Side-chain swaps in a nanobody directed at archaeal CutA

The target is CutA, a divalent cation tolerance protein from Archaea. The site considered here comprises two helical stretches, the loop that follows the later helix, and a neighbouring strand and loop bearing aromatic residues. The binder is a 121-residue nanobody (VHH). All structures and changes in binding described here come from computation, and none has been measured.

Target sequence: MPADPDIYKIGVNIPAEFLEKLMDSVNDVMEPLYPNYDRTYMYWPVKGTWRPLPGANPYNGTVGKIEVADEMRIEFAVKKKDLEKVVRMIAEVHPYEEPAIDVIPMISWRSLTPSDAD

Starting binder sequence: QVQLVESGGGLVQAGGSLRLSCAASGFTISNANVYWYRQAPGKEREWVAAIYGRFGTTRYADSVKGRFTISRDNAKNTVYLQMNSLKPEDTAVYYCNVIKPRIIGGPDNYWGQGTQVTVSA

Predicted structure:
């Protein structure tokens, strides 16, 4: 269990038409995690669902009706030193006022398999 | 009704400057993300610059960094693109794109009609 992790996994759902903007903007503010590669992301399609309750002012949907939307889930790793910059950039680019940004501490697999070359 | 009106385009000599405006009505632009795109004849539309509503961050395409500046005037509900040191390759129709955030679901996505910028050698 890392007491002070060096890397974090970031996850967020985003409408597909904003995925490229997100990837470009995040890449501008983070140092590559992997040697000689940048723009290293994993993403896949997901379904989002919600139900507006009384008092909501929905853009899409009707109060009381369950809505379902297609989105992309994107996940990637980031160094601790870049964490705040990346989270701020995601919040800037994201088309939702309250994006659900997951920030998950990680143990690097390499820290569990040290070598003499380290 | 949301309406976007671009202005400030025109003909200018290489090395010159222009300031484009994107004036919004029907919503307050200070809480929206505003993008400038451009499209040259026979080419795909490309992103040029952005100013974000949440923290006011700006970003620029590599081809225009150091030459173009995006800014927002909340009192006039307008976003500007100051274009300096213009080059013939900056010739294009410039479009303002506004992304208005929502709590959930898809955002509002609005486009202006475009303004022509022509840079002569």
């Amino acid at each position: 269990m890392p007491a002070d992790p060096d890397i974090y996994k970031i996850g967020v759902n985003i409408p597909a038409e904003f995925l490229e903007k997100l990837m470009d903007s995040v890449n501008d503010v983070m140092e590559p995690l992997y040697p000689n590669y940048d723009r290293t992301y994993m993403y896949w399609p997901v379904k989002g669902t919600w139900r507006p309750l009384p008092g909501a002012n929905p853009y899409n949907g009707t109060v009381g009706k369950i809505e379902v939307a297609d989105e992309m889930r994107i996940e990637f790793a980031v160094k601790k030193k870049d964490l705040e910059k990346v989270v701020r950039m995601i919040a800037e680019v994201h088309p939702y006022e309250e994006p659900a940004i997951d920030v998950i501490p990680m143990i690097s697999w390499r820290s569990l398999t040290p070598s003499d070359a380290d | 009704q949301v309406q976007l009106v671009e202005s400030g385009g025109g003909l200018v000599q290489a090395g010159g400057s222009l300031r484009l405006s994107c004036a919004a009505s029907g919503f307050t632009i200070s809480n929206a993300n505003v993008y400038w795109y451009r499209q040259a004849p026979g080419k795909e539309r490309e992103w040029v610059a952005a100013i974000y509503g949440r923290f006011g961050t700006t970003r620029y395409a590599d081809s225009v960094k150091g030459r173009f500046t995006i800014s927002r005037d909340n009192a006039k509900n307008t976003v500007y693109l100051q274009m300096n040191s213009l080059k013939p390759e900056d010739t294009a129709v410039y479009y303002c794109n506004v992304i208005k955030p929502r709590i959930i679901g898809g955002p509002d996505n609005y486009w202006g009609q475009g303004t022509q910028v022509t840079v002569s050698a």

Residues are numbered sequentially along each chain, without an antibody numbering scheme. In the starting model, the binder's CDR2 gathers around target Glu92, near the end of a helix, and CDR1 reaches target Lys21 and Glu92. CDR3 lies along target Pro95 to Glu97 and also meets target Phe18, Trp50 and Tyr59. Each step is made on the baseline, meaning the best design so far, and is compared with it.

Step 1. Relative to the baseline, I99F makes the nanobody a far poorer predicted binder. Ile99 in CDR3 rests against target Phe18, whereas the variant cannot be placed reliably on the target. The larger, rigid ring may not fit the space that isoleucine fills. The starting design remains the baseline.

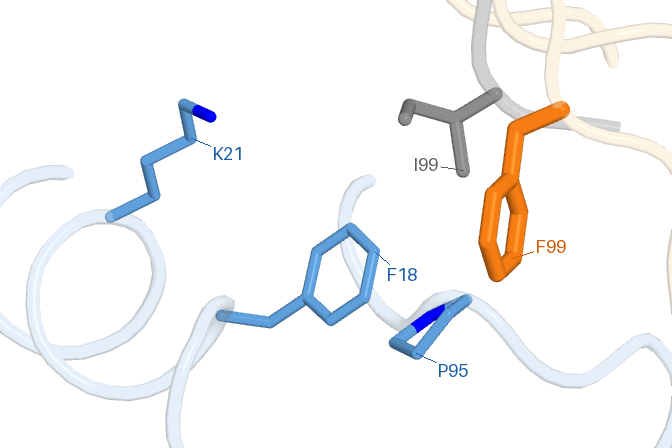
The I99F swap beside target Phe18, Lys21 and Pro95, with the old side chain in gray, the new one in orange and target residues in blue. Throughout, dashed lines are the polar contacts of just the one model drawn; the text goes by what most predictions agree on, which may be fewer bonds.

Step 2. With I104L in place, the nanobody is expected to bind about as well as before. Either isomer at this CDR3 position lies against target Trp50, suggesting that the indole accepts both aliphatic shapes. Binder Gly56 gains a backbone hydrogen bond to target Glu92 without evident benefit, and the swap is not kept.

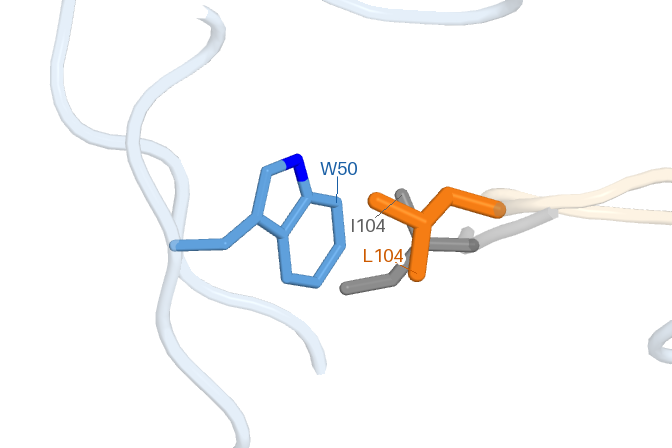
The I104L swap beside target Trp50.

Step 3. The F55L variant is predicted to bind far more weakly than the baseline. Phe55 in CDR2 covers target Arg88 and Glu92 and hydrogen-bonds to the latter through its backbone. No dependable binding mode emerges with leucine, which may be a poor substitute for a flat ring laid across these long side chains. Phenylalanine stays.

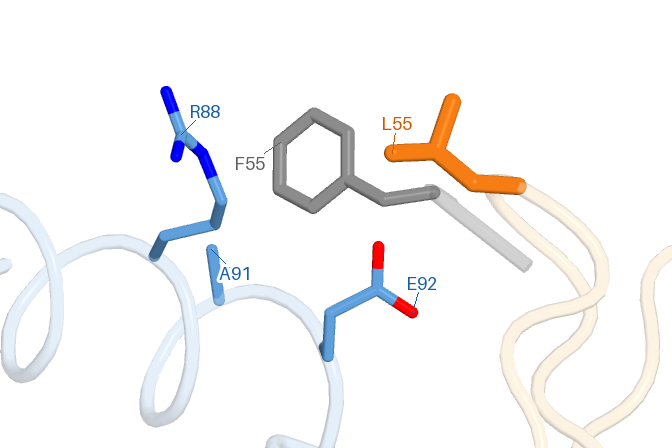
The F55L swap with target Arg88, Ala91 and Glu92.

Step 4. When R54H is set against the baseline, its computed binding is greatly inferior. Arg54 in CDR2 hydrogen-bonds to the backbone of target Ala91, Tyr96 and Glu97, while its own backbone bonds to target Glu92. Histidine is shorter and mostly neutral, so it probably cannot span these acceptors. The variant's placement is uncertain, and it is discarded.

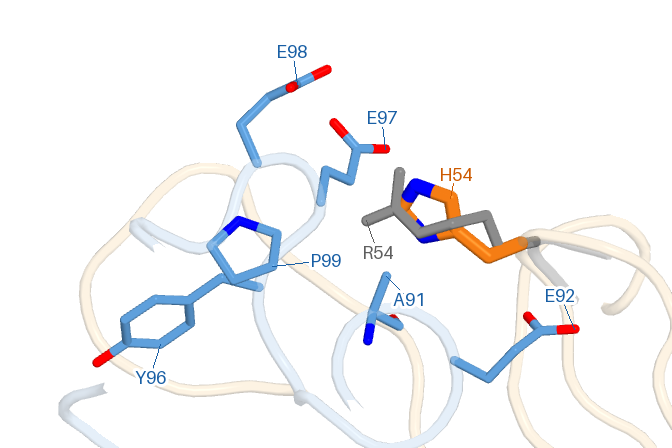
The R54H swap with target Ala91, Glu92 and Tyr96 to Pro99.

Step 5. With I99Q, the binder's modelled hold on the target loosens sharply. The swap puts a polar amide where isoleucine meets target Phe18, and no reliable complex results. Taken with step 1, this suggests that the position needs both nonpolar character and moderate size. The baseline is unchanged.

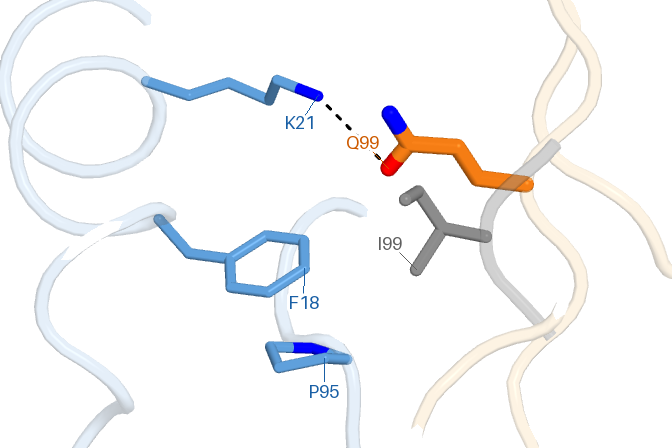
The I99Q swap with target Phe18, Lys21 and Pro95.

Step 6. The G106S swap increases the binder's predicted affinity. Gly106 in CDR3 only grazes target Tyr59 and Tyr96, and serine has similarly marginal contact with target Asn60. Elsewhere, binder Ile104 now meets target Tyr96, and binder Gly56 gains a backbone hydrogen bond to target Glu92. Serine's own contacts do not explain the gain, though replacing a flexible glycine may steady the loop. G106S is carried forward.

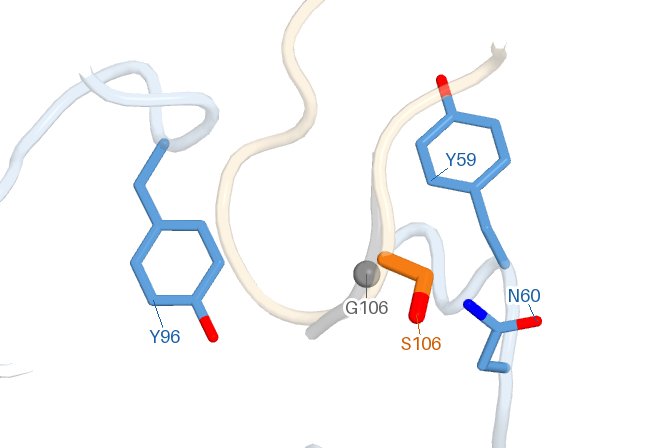
The G106S swap with target Tyr59, Asn60 and Tyr96.

Step 7. Relative to the new baseline, I103M gives a roughly equivalent predicted binder. Ile103 in CDR3 skims target Tyr96 and Glu97, while the longer methionine settles against target Glu97 and Glu98. Binder Ile104 loses its contact with target Tyr96, which may offset the added packing. The swap is not adopted.

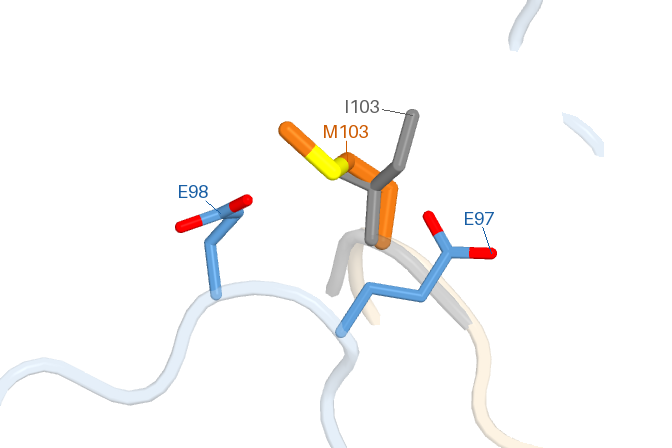
The I103M swap with target Glu97 and Glu98.

Step 8. With N97P+R102F+I103V in place, the nanobody is expected to bind far worse. In the baseline, binder Asn97 and Ile103 make only glancing contacts, while binder Arg102 leans on target Tyr59 and pairs its backbone with those of target Pro95 and Glu97. The variant has no trustworthy placement. Proline could distort the base of CDR3, but the effects of the three swaps cannot be separated, and all are dropped.

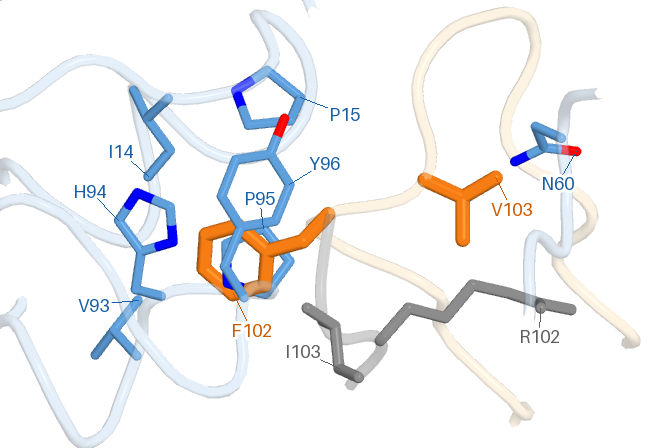
The R102F and I103V swaps, with the variant laid onto the earlier design's pose, near target Pro15, Asn60 and Val93 to Tyr96.

Step 9. The P101K variant is predicted to bind far more tightly than the baseline. Pro101 in CDR3 sits against target Pro95 and Glu97. Lysine keeps that packing, extends it to target Tyr96, and hydrogen-bonds to the backbone of target Ala91, Glu92 and His94. Carbonyls exposed at the end of a helix are good partners for an ammonium group, which probably explains the gain. Binder Ser106 also gains a backbone bond to target Asn60, while binder Arg54 and Arg102 lose their bonds to target Ala91 and Pro95, respectively. P101K joins the baseline.

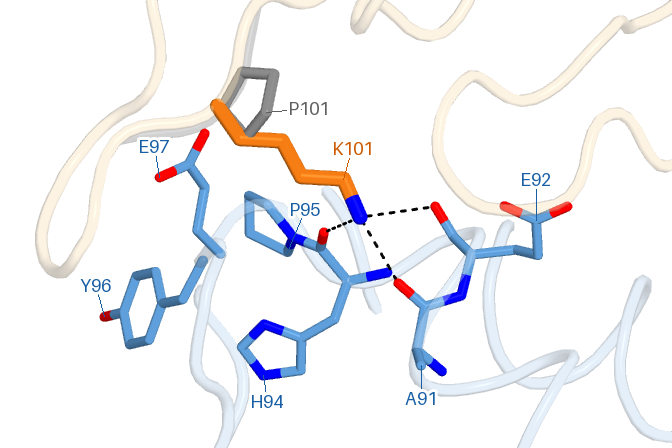
The P101K swap with target Ala91, Glu92 and His94 to Glu97.

Step 10. When R102H is set against this baseline, its computed binding is essentially indistinguishable. Arginine now lies against target Asn60 and histidine against target Tyr59, and both keep the main-chain hydrogen bond with target Glu97. That bond may matter more than the choice between these side chains. The swap is not taken up.

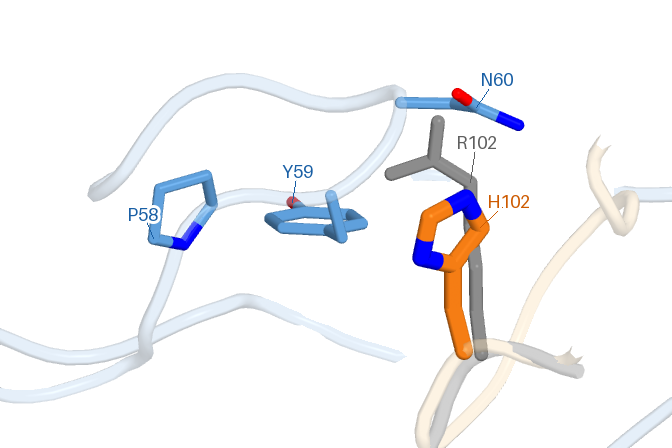
The R102H swap with target Pro58, Tyr59 and Asn60.

Step 11. With R59Y+G105S+P107L, the modelled hold loosens greatly. In the baseline, binder Arg59 forms a salt bridge with target Asp28 and contacts target Ser25 and Met89. Binder Pro107 rests on target Phe18 and Pro95, and binder Gly105 makes only light contact. Tyrosine cannot replace the charge pair, but with three swaps and no reliable complex the cause remains open. None is kept.

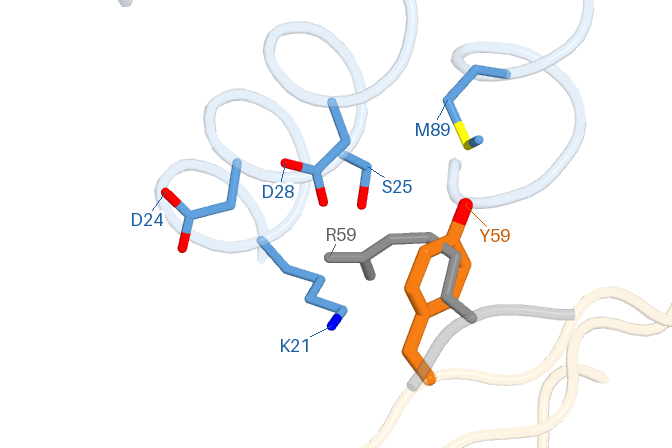
The R59Y swap with target Lys21, Asp24, Ser25, Asp28 and Met89.

Step 12. The Y52W+F55Q+R59T combination in CDR2 greatly decreases predicted affinity. Binder Trp52 adds target Lys21 and Met89 to the tyrosine's contacts with target Glu92 and Val93. However, binder Gln55 only brushes target Glu92, binder Thr59 finds no stable partner, and binder Arg54 loses contacts with target Ala91, Glu92 and Glu97. Gains at binder Asn33, Trp47 and Arg102 apparently do not compensate. No single swap can be blamed, and the baseline stands.

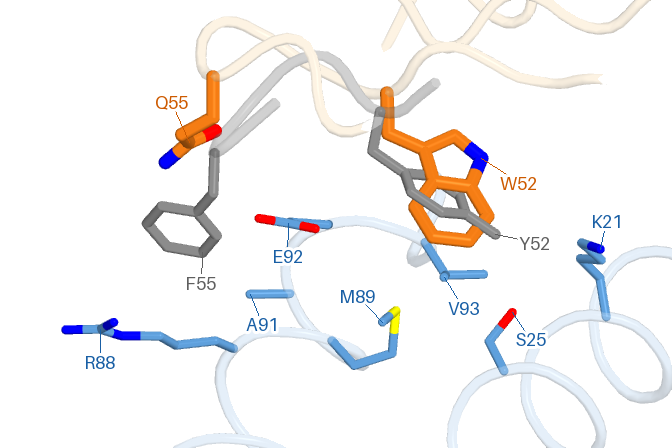
The Y52W and F55Q swaps with target Lys21, Arg88, Met89, Glu92 and Val93.

Step 13. Relative to the baseline, F55Y yields a comparable predicted binder. Tyrosine reproduces the packing against target Arg88 and Glu92 and the backbone bond to the latter, and binder Arg54 regains its hydrogen bond to target Ala91. The contrast with leucine in step 3 suggests that the aromatic ring is what counts. Phenylalanine is retained.

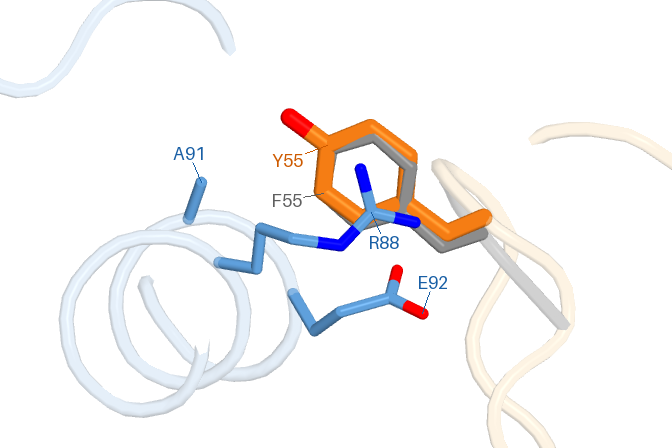
The F55Y swap with target Arg88, Ala91 and Glu92.

Step 14. With T57D+R102H+P107W in place, the nanobody is expected to bind better. Binder Trp107 keeps the proline's contacts with target Phe18 and Pro95 and spreads onto target Pro15, Glu17 and Tyr96. Binder Asp57 trades the threonine's side-chain hydrogen bond to target Glu92 for a salt bridge with target Arg88, although it brings a like charge close to that glutamate. Binder His102 behaves as in step 10. Binder Tyr52 also gains target Met89, while binder Ser106 loses its bond to target Asn60. Since R102H alone is neutral, the benefit probably involves one or both of the other swaps. All three are carried forward.

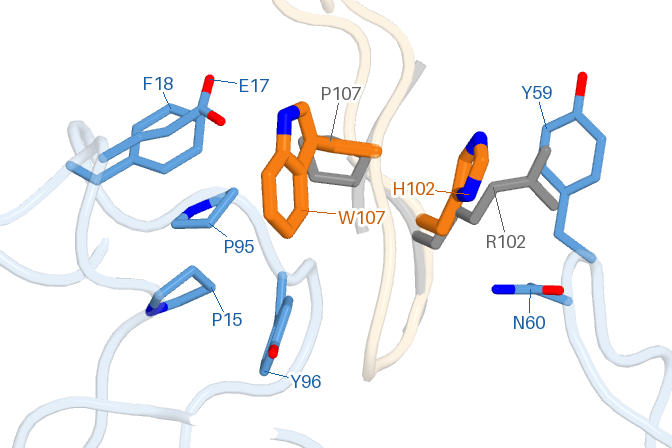
The R102H and P107W swaps with target Pro15, Glu17, Phe18, Tyr59, Asn60, Pro95 and Tyr96.

Step 15. The Y35F+F55L+G105S variant is predicted to bind far more weakly than the new baseline. Binder Phe35 in CDR1 preserves the contact with target Lys21, and binder Ser105 packs against target Trp50, which glycine only grazes. Binder Leu55 still meets target Arg88 and Glu92, but it and binder Arg54 lose their backbone bonds to that glutamate. Binder Tyr52 and Arg54 also lose packing with target Met89 and Ala91, respectively. Step 3 makes F55L the likeliest cause, without excluding the others. The set is rejected.

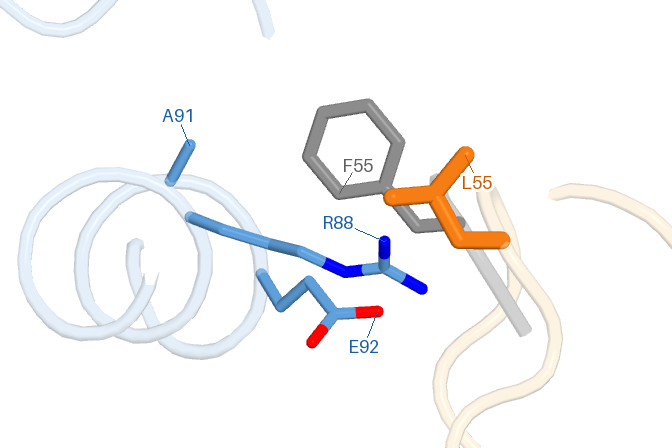
The F55L swap beside target Arg88, Ala91 and Glu92.

Step 16. When W107G is set against the baseline, its computed binding is inferior. The broad indole contact shrinks to a light touch on target Phe18 and Pro95, and binder Ile103 loses its backbone pairing with target Glu97 and Glu98. New hydrogen bonds from binder Tyr37 and Asn97 to target Lys21, and from binder Arg54 to target Ala91, appear insufficient to compensate. Tryptophan stays, and the result supports a role for it, although glycine may also loosen the loop.

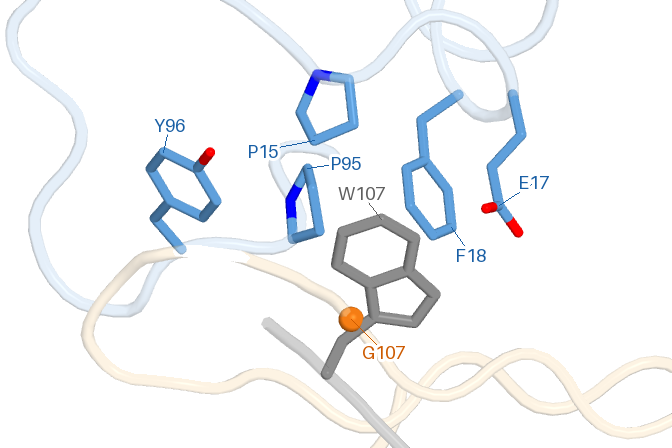
The W107G swap with target Pro15, Glu17, Phe18, Pro95 and Tyr96.

Step 17. With Y52N, the modelled hold becomes much looser. Binder Tyr52 spans target Met89, Glu92 and Val93, whereas asparagine reaches only the glutamate. Binder Arg59 gains a hydrogen bond to target Ser25, but binder Arg54 loses target Ala91 and Glu97, and binder Asp57 loses its backbone bond to target Glu92. The ring probably both covers nonpolar surface and supports the rest of CDR2. The swap is discarded.

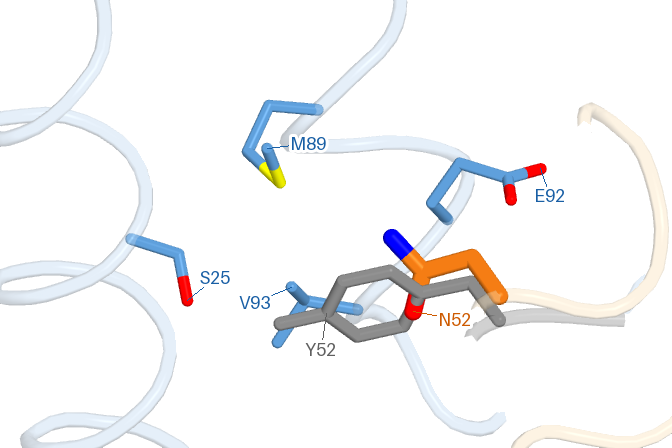
The Y52N swap with target Ser25, Met89, Glu92 and Val93.

Step 18. The I103M swap, made on the current baseline, leaves predicted affinity about the same. Isoleucine here pairs its backbone with target Glu97 and Glu98 and packs against the latter. Methionine lies against both without those bonds, while binder His102 gains a main-chain bond to target Pro95. The changes seem to balance, and isoleucine stays.

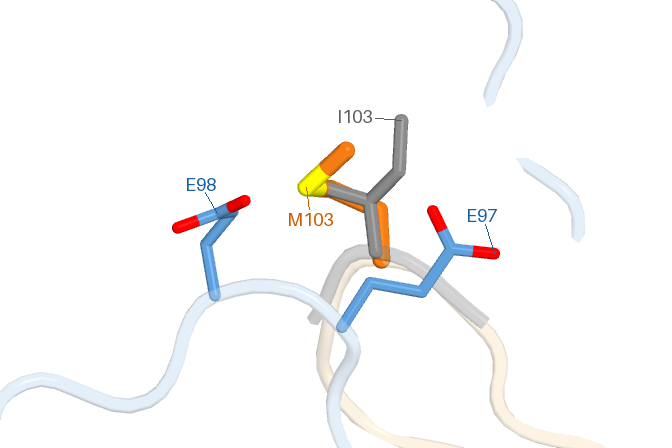
The I103M swap beside target Glu97 and Glu98.

Step 19. Relative to the baseline, N33Y makes the nanobody a far poorer predicted binder. Asn33 in CDR1 hydrogen-bonds to the backbone of target Glu92, a residue that tyrosine scarcely contacts. Binder Arg54 and Asp57 also lose packing against target Ala91 and Glu92, respectively, suggesting that the bulky ring disturbs the adjacent CDR2. The swap is not kept.

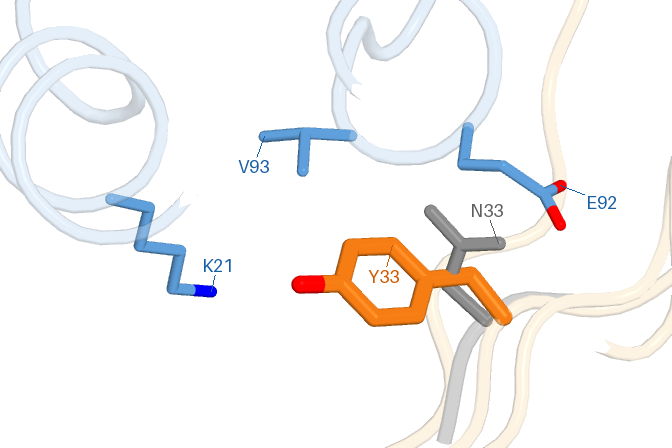
The N33Y swap with target Lys21, Glu92 and Val93.

The best design overall is that of step 14, which differs from the start by T57D+P101K+R102H+G106S+P107W. It is predicted to bind far better than the starting design, and its interface is modelled with confidence.

Final binder sequence: QVQLVESGGGLVQAGGSLRLSCAASGFTISNANVYWYRQAPGKEREWVAAIYGRFGDTRYADSVKGRFTISRDNAKNTVYLQMNSLKPEDTAVYYCNVIKKHIIGSWDNYWGQGTQVTVSA

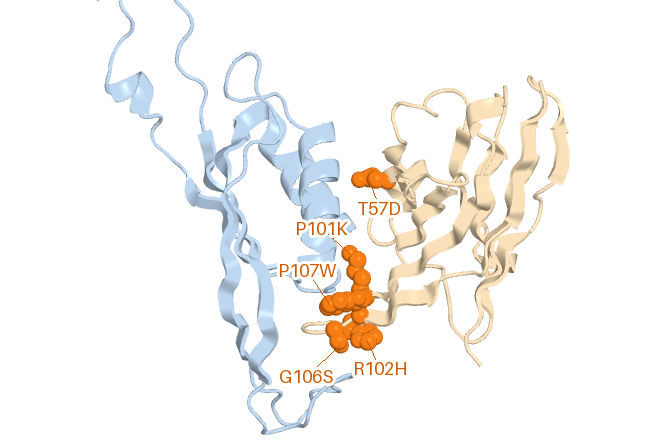
The whole final complex, with the target in pale blue, the binder in pale orange and the side chains that differ from the start as orange spheres.

The predictions favor a binder that surrounds the helix end at target Glu92 and supplies hydrogen bonds to the exposed backbone there and in the following loop. On the binder, this calls for long cationic side chains at 54 and 101, a small amide at 33, and aromatic rings at 52 and 55, with phenylalanine or tyrosine serving equally at 55. Near target Phe18, they favor a moderately sized aliphatic residue at binder position 99 and a broad ring at 107, with serine preferred to glycine at 106. Binder Asp57 and Arg59 complement target Arg88 and Asp28, although neither position is tested alone. Binder positions 102 to 104 tolerate the single swaps tried. The changes to avoid in the binder are removing the rings at 52, 55 or 107, replacing Arg54 with a shorter side chain such as histidine, placing a bulky ring at 33 or 99, and making 99 polar.